# Side-chain swaps in an antibody Fv modelled against a DUF5017 domain-containing protein

The target was a DUF5017 domain-containing protein from Flavobacteriales, possibly a single domain of it. Its site combined strands bearing aromatic and charged side chains with loops rich in phenylalanine and small residues. All structures and binding changes here were computed, not measured.

Target sequence: MKIKFLKTIFLLALGSSMVTSCVGDDDYVIPTVFTYAFNEGFETAPTGSGANEVAIALDGWVNFNATSTRLWHARSFSNNIYAEFSSFFSATGSNDEAWLITPAIDLTTTTGEALSFVTKTRFANGNPLTVFIATDYDGTTAGIATATWMPLSFVSPSANDVFVSSGAIDISSINSDNVRIAFKYTGSRAGVTTTLQLDNVKISKN

Starting Fv: VH: EVQLLESGGGLVQPGGSLRLSCAASGFTIRDTWMAWVRQAPGKGLEWVSLLFPGTGTKYYADSVKGRFTISRDNSKNTLFLQMNRLRVEDTAVYFCVRIDVSPDENKTLWGRGTLVTVSS VL: DIQMTQSPSTLSASVGDRVTMTCRASQTESSWLAWYQQKPGKAPKLLIYQDTKLQSGIPSRFSGSGSGTEFTLTISSLQPDDVATYYCQQFDGYMTFGLGTKVEIK

Predicted complex (target, then binder):
Amino acid sequence: MKIKFLKTIFLLALGSSMVTSCVGDDDYVIPTVFTYAFNEGFETAPTGSGANEVAIALDGWVNFNATSTRLWHARSFSNNIYAEFSSFFSATGSNDEAWLITPAIDLTTTTGEALSFVTKTRFANGNPLTVFIATDYDGTTAGIATATWMPLSFVSPSANDVFVSSGAIDISSINSDNVRIAFKYTGSRAGVTTTLQLDNVKISKN
Amino acid sequence: EVQLLESGGGLVQPGGSLRLSCAASGFTIRDTWMAWVRQAPGKGLEWVSLLFPGTGTKYYADSVKGRFTISRDNSKNTLFLQMNRLRVEDTAVYFCVRIDVSPDENKTLWGRGTLVTVSS
Amino acid sequence: DIQMTQSPSTLSASVGDRVTMTCRASQTESSWLAWYQQKPGKAPKLLIYQDTKLQSGIPSRFSGSGSGTEFTLTISSLQPDDVATYYCQQFDGYMTFGLGTKVEIK
């Protein structure tokens, strides 16, 4: 089941049957509730359908293609909204280097941070996704080329058509008020054209 | 002239094998998505297999997976479909298709088809 | 697999009538819909691609509409040359065809 921010709240409530009330000094046992320094499920992104692509323009996000004009865009399927890119639909002769970059995330007041997200592939013919973390990105499209992007290892789908967790990626050593996570799709019309879907970008905290 | 010419169809017994060819002219087959689509007599269209440009990644319909193999010979600009362990239900006209999904000019191209009859 | 439901299976109309047929996908994630015309003994002929775009050389009486999971092909004024079977086809990494709508003249 794909988990959205709203679905995550329902699942926590359903999984623990209820939120227990907090009373006094604490012998109170609270059901496990995910707490996040950052949580993006794309649920408010306007979506396109069919051939109509609506670029992700969520507040503070950067969406940029360094080699062509198509952008990461939101789709809806089975009452779920996610980000997508695929060079399969790109113009003949084009190459794609599409960047989707989070807003600045402040991790100076939290501890134990772990990044996670889910990905799904459709009609895969290669692996187009690389994921990075930076602390020196200035938020501009020109700044993408000058920032220090440190690559992150994550679990990728081994089969099409199923969302797969990235795993928990330990970023707790990063102490910055300008943390950026970048999702980079590299593909071309005649090369890697895997349809890649991204959802539930989260940074957990203690 | 840009065209696709299928050949290699014919009569074959169940359990037999047949190899279809599709000669392409006017474009480079390696640079495009190529497919086989079949149509049983009196029935609709059914996708059989897809071959990606460049990487040569292959996909098959469930009905033919493990029995059919799509391939190309770039030096001859020719697409192939090797059909093994043929069944009566594989009886169809087989079309070679160049697929184009570009948002600009659509250049999807169909061959004339070649008939495969699987009968005892 | 995605299922394409195409209706009606057969349609009879008079020359000059406005004719509509529909195609519904069981699901679609990131796909384009195409419409094909096929006459007996011939290869399918592309009419509409990318949901609504008219292919070069196709008469303007043909139009496509819809999005998401429901699509319509319209012939604004049916002609004798339009007697054929019409297939919708969704492309989302696989080529999924509808079962066809056979159009006949009364």

Residues were numbered sequentially along each chain, not by an antibody scheme. Each variant was built on and compared with the template, the best design up to that point.

## Heavy-chain V101F

Val101, in CDR-H3, lay against target Phe88 and Phe89. The swap was a non-event for predicted binding. Phenylalanine kept only Phe88 while heavy-chain Pro103 gained target Ala91, possibly an even trade.

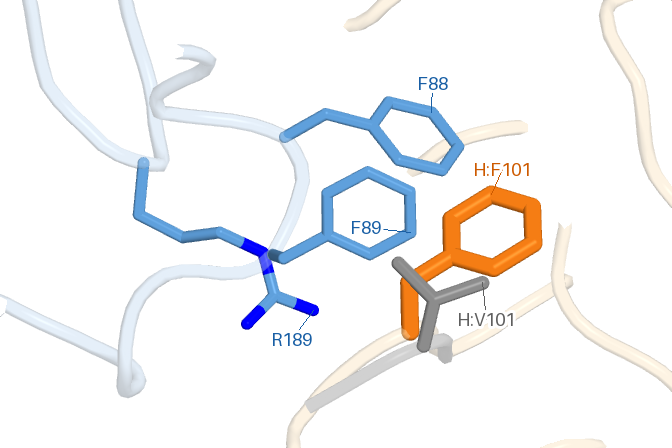
Heavy-chain V101F by target Phe88, Phe89 and Arg189, with the old side chain gray, the new one orange and target residues blue. Here and below, any dashes link polar atoms that lie close in one sampled model; only those that persist from model to model count as bonds in the text.

## Heavy-chain S102Y

Ser102, in CDR-H3, hydrogen-bonded to target Thr92 and Arg189. With tyrosine in the sequence, modelled affinity was lower. The ring only grazed target Ser90 and Arg189, and was probably too bulky to reproduce those bonds.

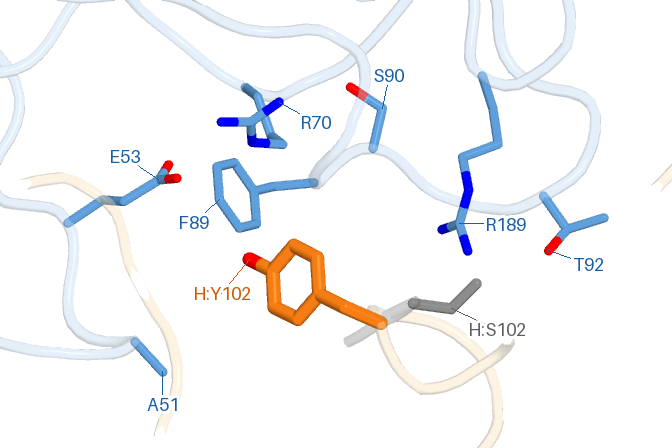
Heavy-chain S102Y by target Ser90, Thr92 and Arg189.

## Heavy-chain L50F

Leu50, in CDR-H2, rested on target Phe123. Computed affinity was about maintained following the swap. Phenylalanine found no lasting partner, while heavy-chain Pro103 met target Ser90, suggesting that the leucine contact was minor or replaceable.

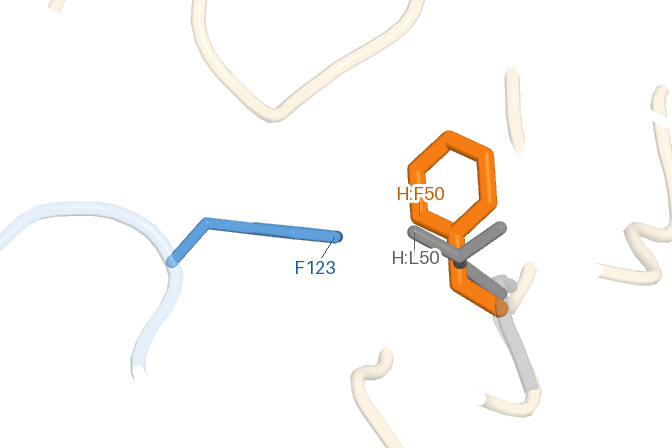
Heavy-chain L50F by target Phe123.

## Heavy-chain S102Y with light-chain S31T/W32S

Heavy-chain Ser102 bonded to target Thr92 and Arg189. In CDR-L1, Ser31 skimmed target Gly50, Ala51 and Phe89, and Trp32 lay against the last two. One would expect this variant to bind more weakly than the template. Thr31 made a backbone hydrogen bond with target Ala51, but Tyr102 and Ser32 touched the target only lightly. S102Y had been unfavorable alone, so the light-chain contribution was unclear.

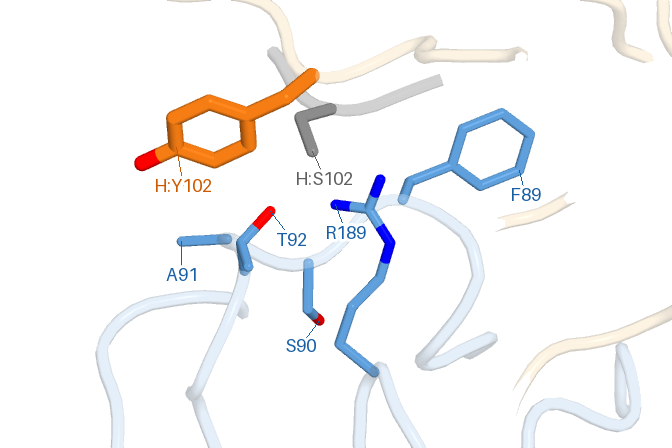
Heavy-chain S102Y by target Phe89, Thr92 and Arg189.

## Light-chain S31I

Ser31 sat at the fringe of target Gly50, Ala51 and Phe89. The swap was a loss for predicted binding. Isoleucine still brushed Gly50 and Ala51, and so small a contact change did not explain the result.

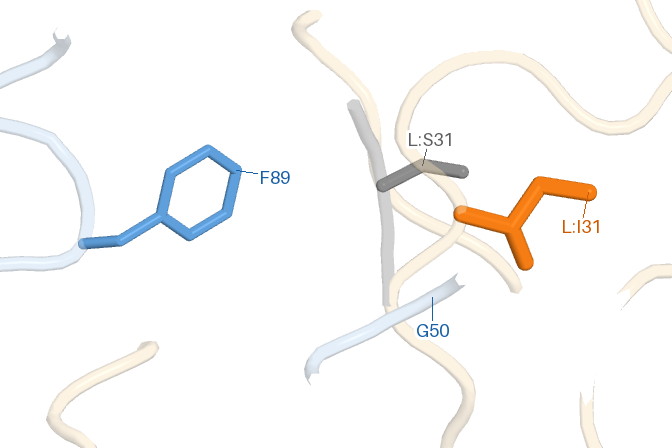
Light-chain S31I by target Gly50 and Phe89.

## Heavy-chain F52R/Y59F/D104E

In CDR-H2, Phe52 contacted target Phe123 and Asn125, while Tyr59 leaned on Phe123 and hydrogen-bonded to Asn160 and the Ala124 backbone. Asp104, in CDR-H3, grazed target Ala91 and Thr92. Once all three swaps were in, modelled affinity was far lower. The complex could not be placed reliably. A charge beside Phe123 and the missing hydroxyl were plausible but unseparated causes.

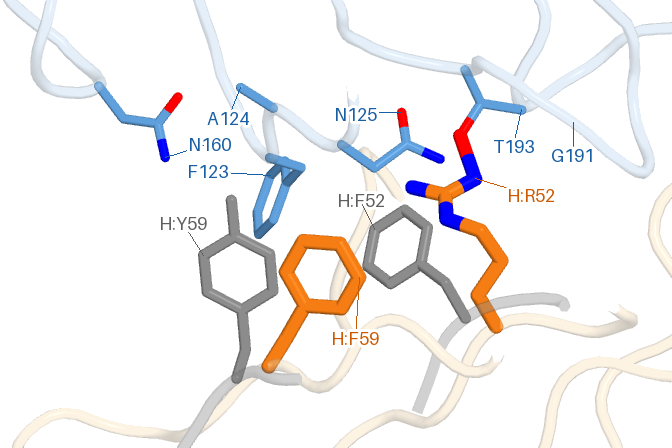
Heavy-chain F52R/Y59F by target Phe123, Ala124, Asn125 and Asn160.

## Heavy-chain P103V

Pro103, in CDR-H3, lightly touched target Phe89, Ser90 and Ala91. Predicted affinity held roughly level. Valine reached target Arg70 and formed a backbone hydrogen bond with Phe89, which proline, lacking an amide hydrogen, could not donate. Why this brought no gain was unclear.

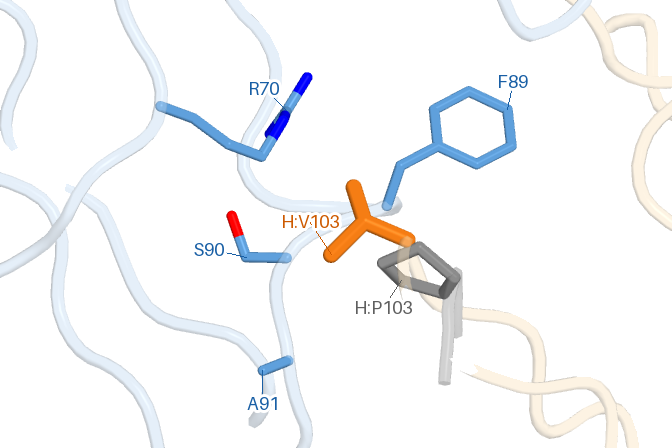
Heavy-chain P103V by target Arg70, Phe89, Ser90 and Ala91.

## Heavy-chain P103I with light-chain F91Y/G93M

Heavy-chain Pro103 skirted target residues 89–91. In CDR-L3, Phe91 met target Phe88, and Gly93 brushed Phe123. The variant was expected to bind about as tightly as the template. Ile103 contacted target Arg70 and Ala91 and bonded to the Phe89 backbone, Tyr91 kept Phe88, and Met93 spanned Phe88 and Phe123. The added bulk appeared to be tolerated without net benefit.

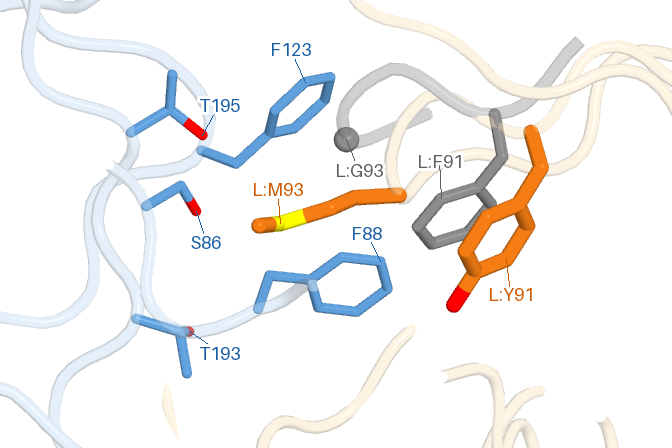
Light-chain F91Y/G93M by target Phe88 and Phe123.

## Light-chain W32Y

Trp32 covered target Ala51 and Phe89. The swap made little difference to computed binding. Tyrosine kept both contacts and added target Gly50 and a hydrogen bond to Glu53, so either ring seemed to serve.

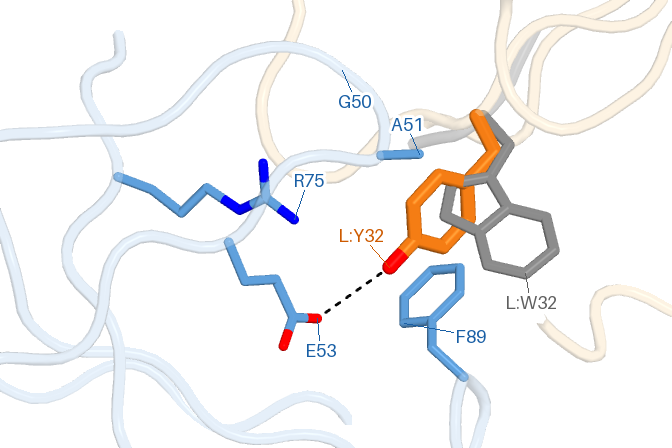
Light-chain W32Y by target Gly50, Ala51, Glu53 and Phe89.

## Heavy-chain Y59G

Tyr59 engaged target Phe123, Ala124 and Asn160. With glycine in its place, predicted affinity was lower. No dependable binding geometry emerged, perhaps because the ring and its hydrogen bonds were removed without compensation.

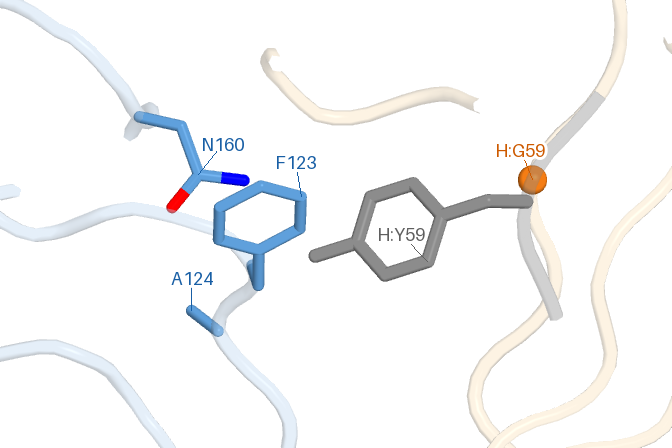
Heavy-chain Y59G by target Phe123, Ala124 and Asn160.

## Heavy-chain V101P

Val101 contacted target Phe88 and Phe89. Modelled affinity increased, and this variant became the template. Proline kept both partners and added target Arg189, while heavy-chain Pro103 gained Ala91. The compact ring may have held CDR-H3 in a suitable shape, which phenylalanine could not enforce.

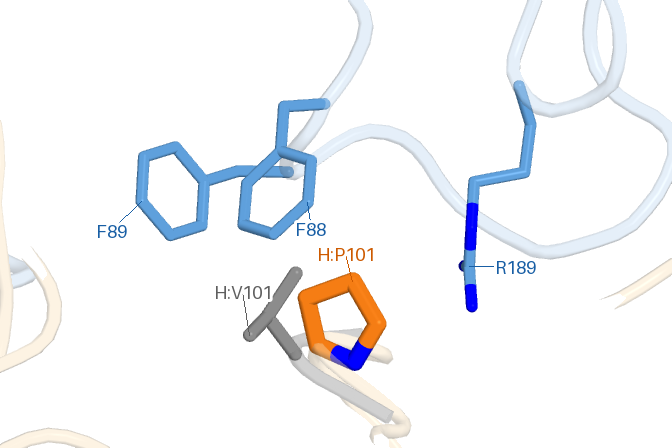
Heavy-chain V101P by target Phe88, Phe89 and Arg189.

## Heavy-chain S102H

Ser102, now between two prolines, still bonded to target Thr92 and Arg189. One would expect weaker binding from this variant. Histidine turned to target Ser90 and Ala91, bonding to the latter's backbone, while heavy-chain Pro101 lost Phe89 and Arg189, and Pro103 lost Ala91. As with tyrosine, bulk here probably disturbed the loop's fit.

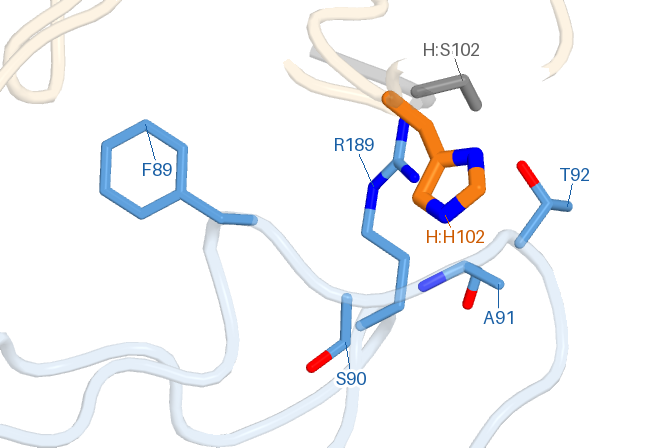
Heavy-chain S102H by target Ser90, Ala91, Thr92 and Arg189.

## Heavy-chain Y59L

Tyr59 supplied a ring to target Phe123 and hydrogen bonds to Ala124 and Asn160. The swap counted against predicted binding. Leucine scarcely reached Phe123, and heavy-chain Pro101 lost target Phe89. An aliphatic side chain alone apparently could not replace tyrosine's interactions.

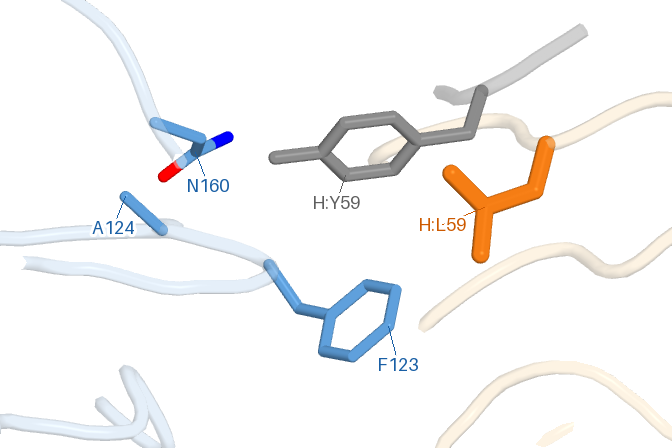
Heavy-chain Y59L by target Phe123, Ala124 and Asn160.

## Heavy-chain W33H

Trp33, in CDR-H1, lay against target Phe88, Arg189 and Thr193. Once histidine was in, computed affinity was far higher, and the swap joined V101P in the template. His33 retained Phe88 and Thr193 and hydrogen-bonded to the latter, while heavy-chain Asp31 and Pro53 gained contact with target Ala190. The smaller polar ring likely let this target loop settle closer.

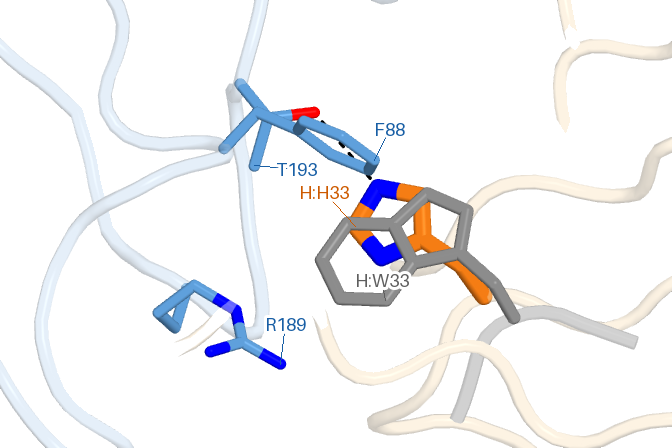
Heavy-chain W33H by target Phe88, Arg189 and Thr193.

## Heavy-chain Y59A/S102G with light-chain D51E

Heavy-chain Tyr59 engaged target Phe123, Ala124 and Asn160, and Ser102 bonded to Thr92 and Arg189. Light-chain Asp51, in CDR-L2, bonded to the target Ala51 backbone. Predicted affinity increased, and all three swaps were carried forward.

Ala59 made no stable contact and Gly102 only glancing ones, whereas Glu51 kept its hydrogen bond and nestled against target Gly50 and Ala51. Target Arg189 traded its salt bridge with heavy-chain Asp100 for hydrogen bonds to His33 and the Ile99 backbone, and Asp100 bonded to target Thr92. Glycine may have made room for this rearrangement, but no swap could be credited individually. Tyr59 was evidently dispensable in this combination.

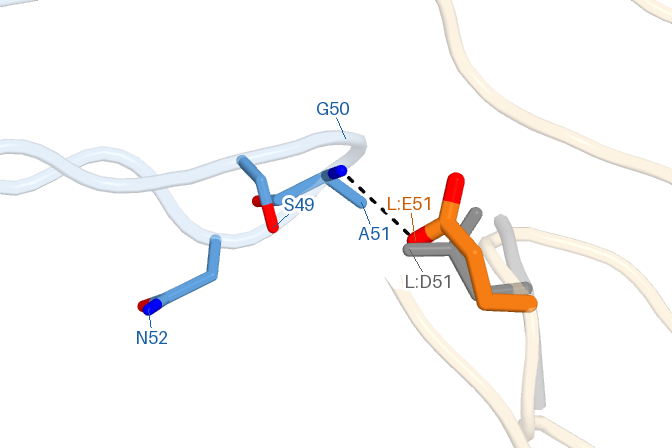
Light-chain D51E by target Ser49, Gly50, Ala51 and Asn52.

## Heavy-chain G54S with light-chain E29Y/Y94R

Heavy-chain Gly54, in CDR-H2, grazed target Ala190. Light-chain Glu29, in CDR-L1, contacted target Phe77, formed salt bridges with Lys120 and Arg122, and bonded to Gln197, despite nearby Asp161. Tyr94, in CDR-L3, rested on target Phe123. The variant was expected to bind far more weakly. Ser54 remained peripheral, Tyr29 kept Phe77 and Arg122 without salt bridges, and Arg94 found no consistent partner. Lost charge pairing and lost aromatic contact may both have contributed.

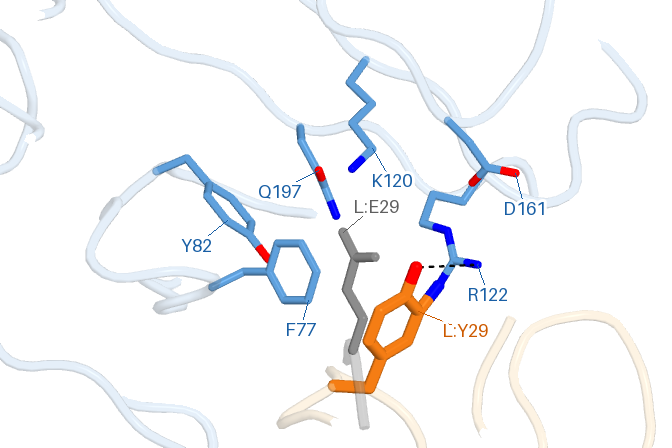
Light-chain E29Y by target Phe77, Lys120, Arg122 and Gln197.

## Heavy-chain F52Y

Phe52 lay against target Phe123 and Asn125. The swap was a loss for modelled binding. Tyrosine kept only Asn125, and light-chain Asp92 lost its salt bridge to target Arg122, although heavy-chain Asp100 regained one with Arg189. The hydroxyl probably shifted the ring off Phe123.

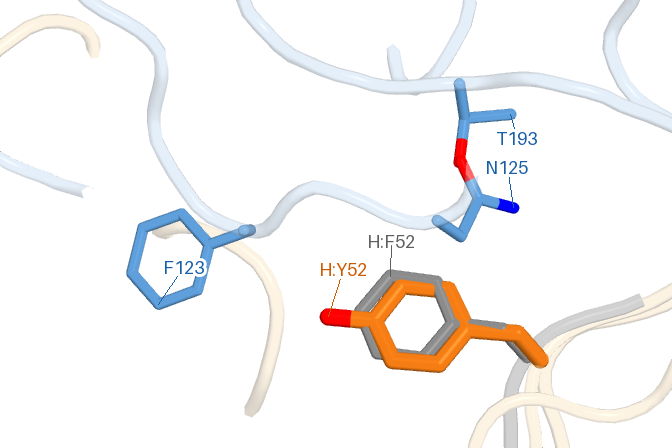
Heavy-chain F52Y by target Phe123, Asn125 and Thr193.

## Final design and preferences of the target

The best design carried heavy-chain W33H/Y59A/V101P/S102G and light-chain D51E. It was predicted, with a confidently modelled interface, to bind far better than the starting Fv.

Final Fv: VH: EVQLLESGGGLVQPGGSLRLSCAASGFTIRDTHMAWVRQAPGKGLEWVSLLFPGTGTKAYADSVKGRFTISRDNSKNTLFLQMNRLRVEDTAVYFCVRIDPGPDENKTLWGRGTLVTVSS VL: DIQMTQSPSTLSASVGDRVTMTCRASQTESSWLAWYQQKPGKAPKLLIYQETKLQSGIPSRFSGSGSGTEFTLTISSLQPDDVATYYCQQFDGYMTFGLGTKVEIK

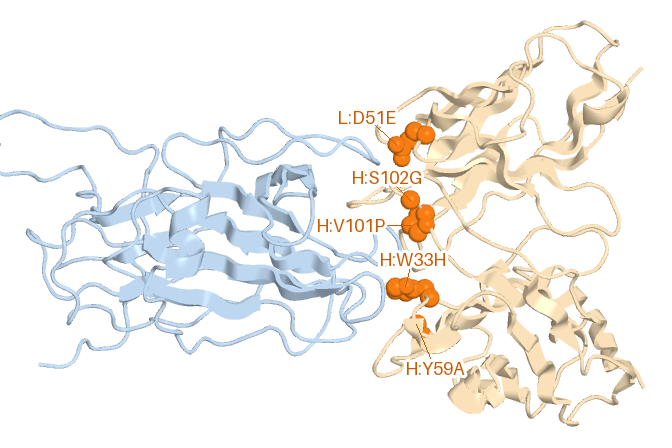
The final complex, with the target pale blue, the binder pale orange and side chains differing from the start as orange spheres.

The predictions favored compact rings around target Phe88: histidine at heavy-chain 33, also bonding to target Thr193 and Arg189, and proline at heavy-chain 101. Target Phe123 was served by heavy-chain Phe52 and light-chain Tyr94, and the basic Lys120/Arg122 patch by light-chain Glu29 and Asp92, though only Phe52 among these was tested alone. The target's Gly50–Ala51 loop accepted tryptophan or tyrosine at light-chain 32 and an acidic hydrogen-bonding side chain at light-chain 51.

The predictions disfavored bulky rings at heavy-chain 102, where serine or glycine fitted, as well as tyrosine at heavy-chain 52 and isoleucine at light-chain 31. They also argued against removing heavy-chain Tyr59 without accompanying changes, and against combinations that replaced the aromatic partners of target Phe123 with arginine.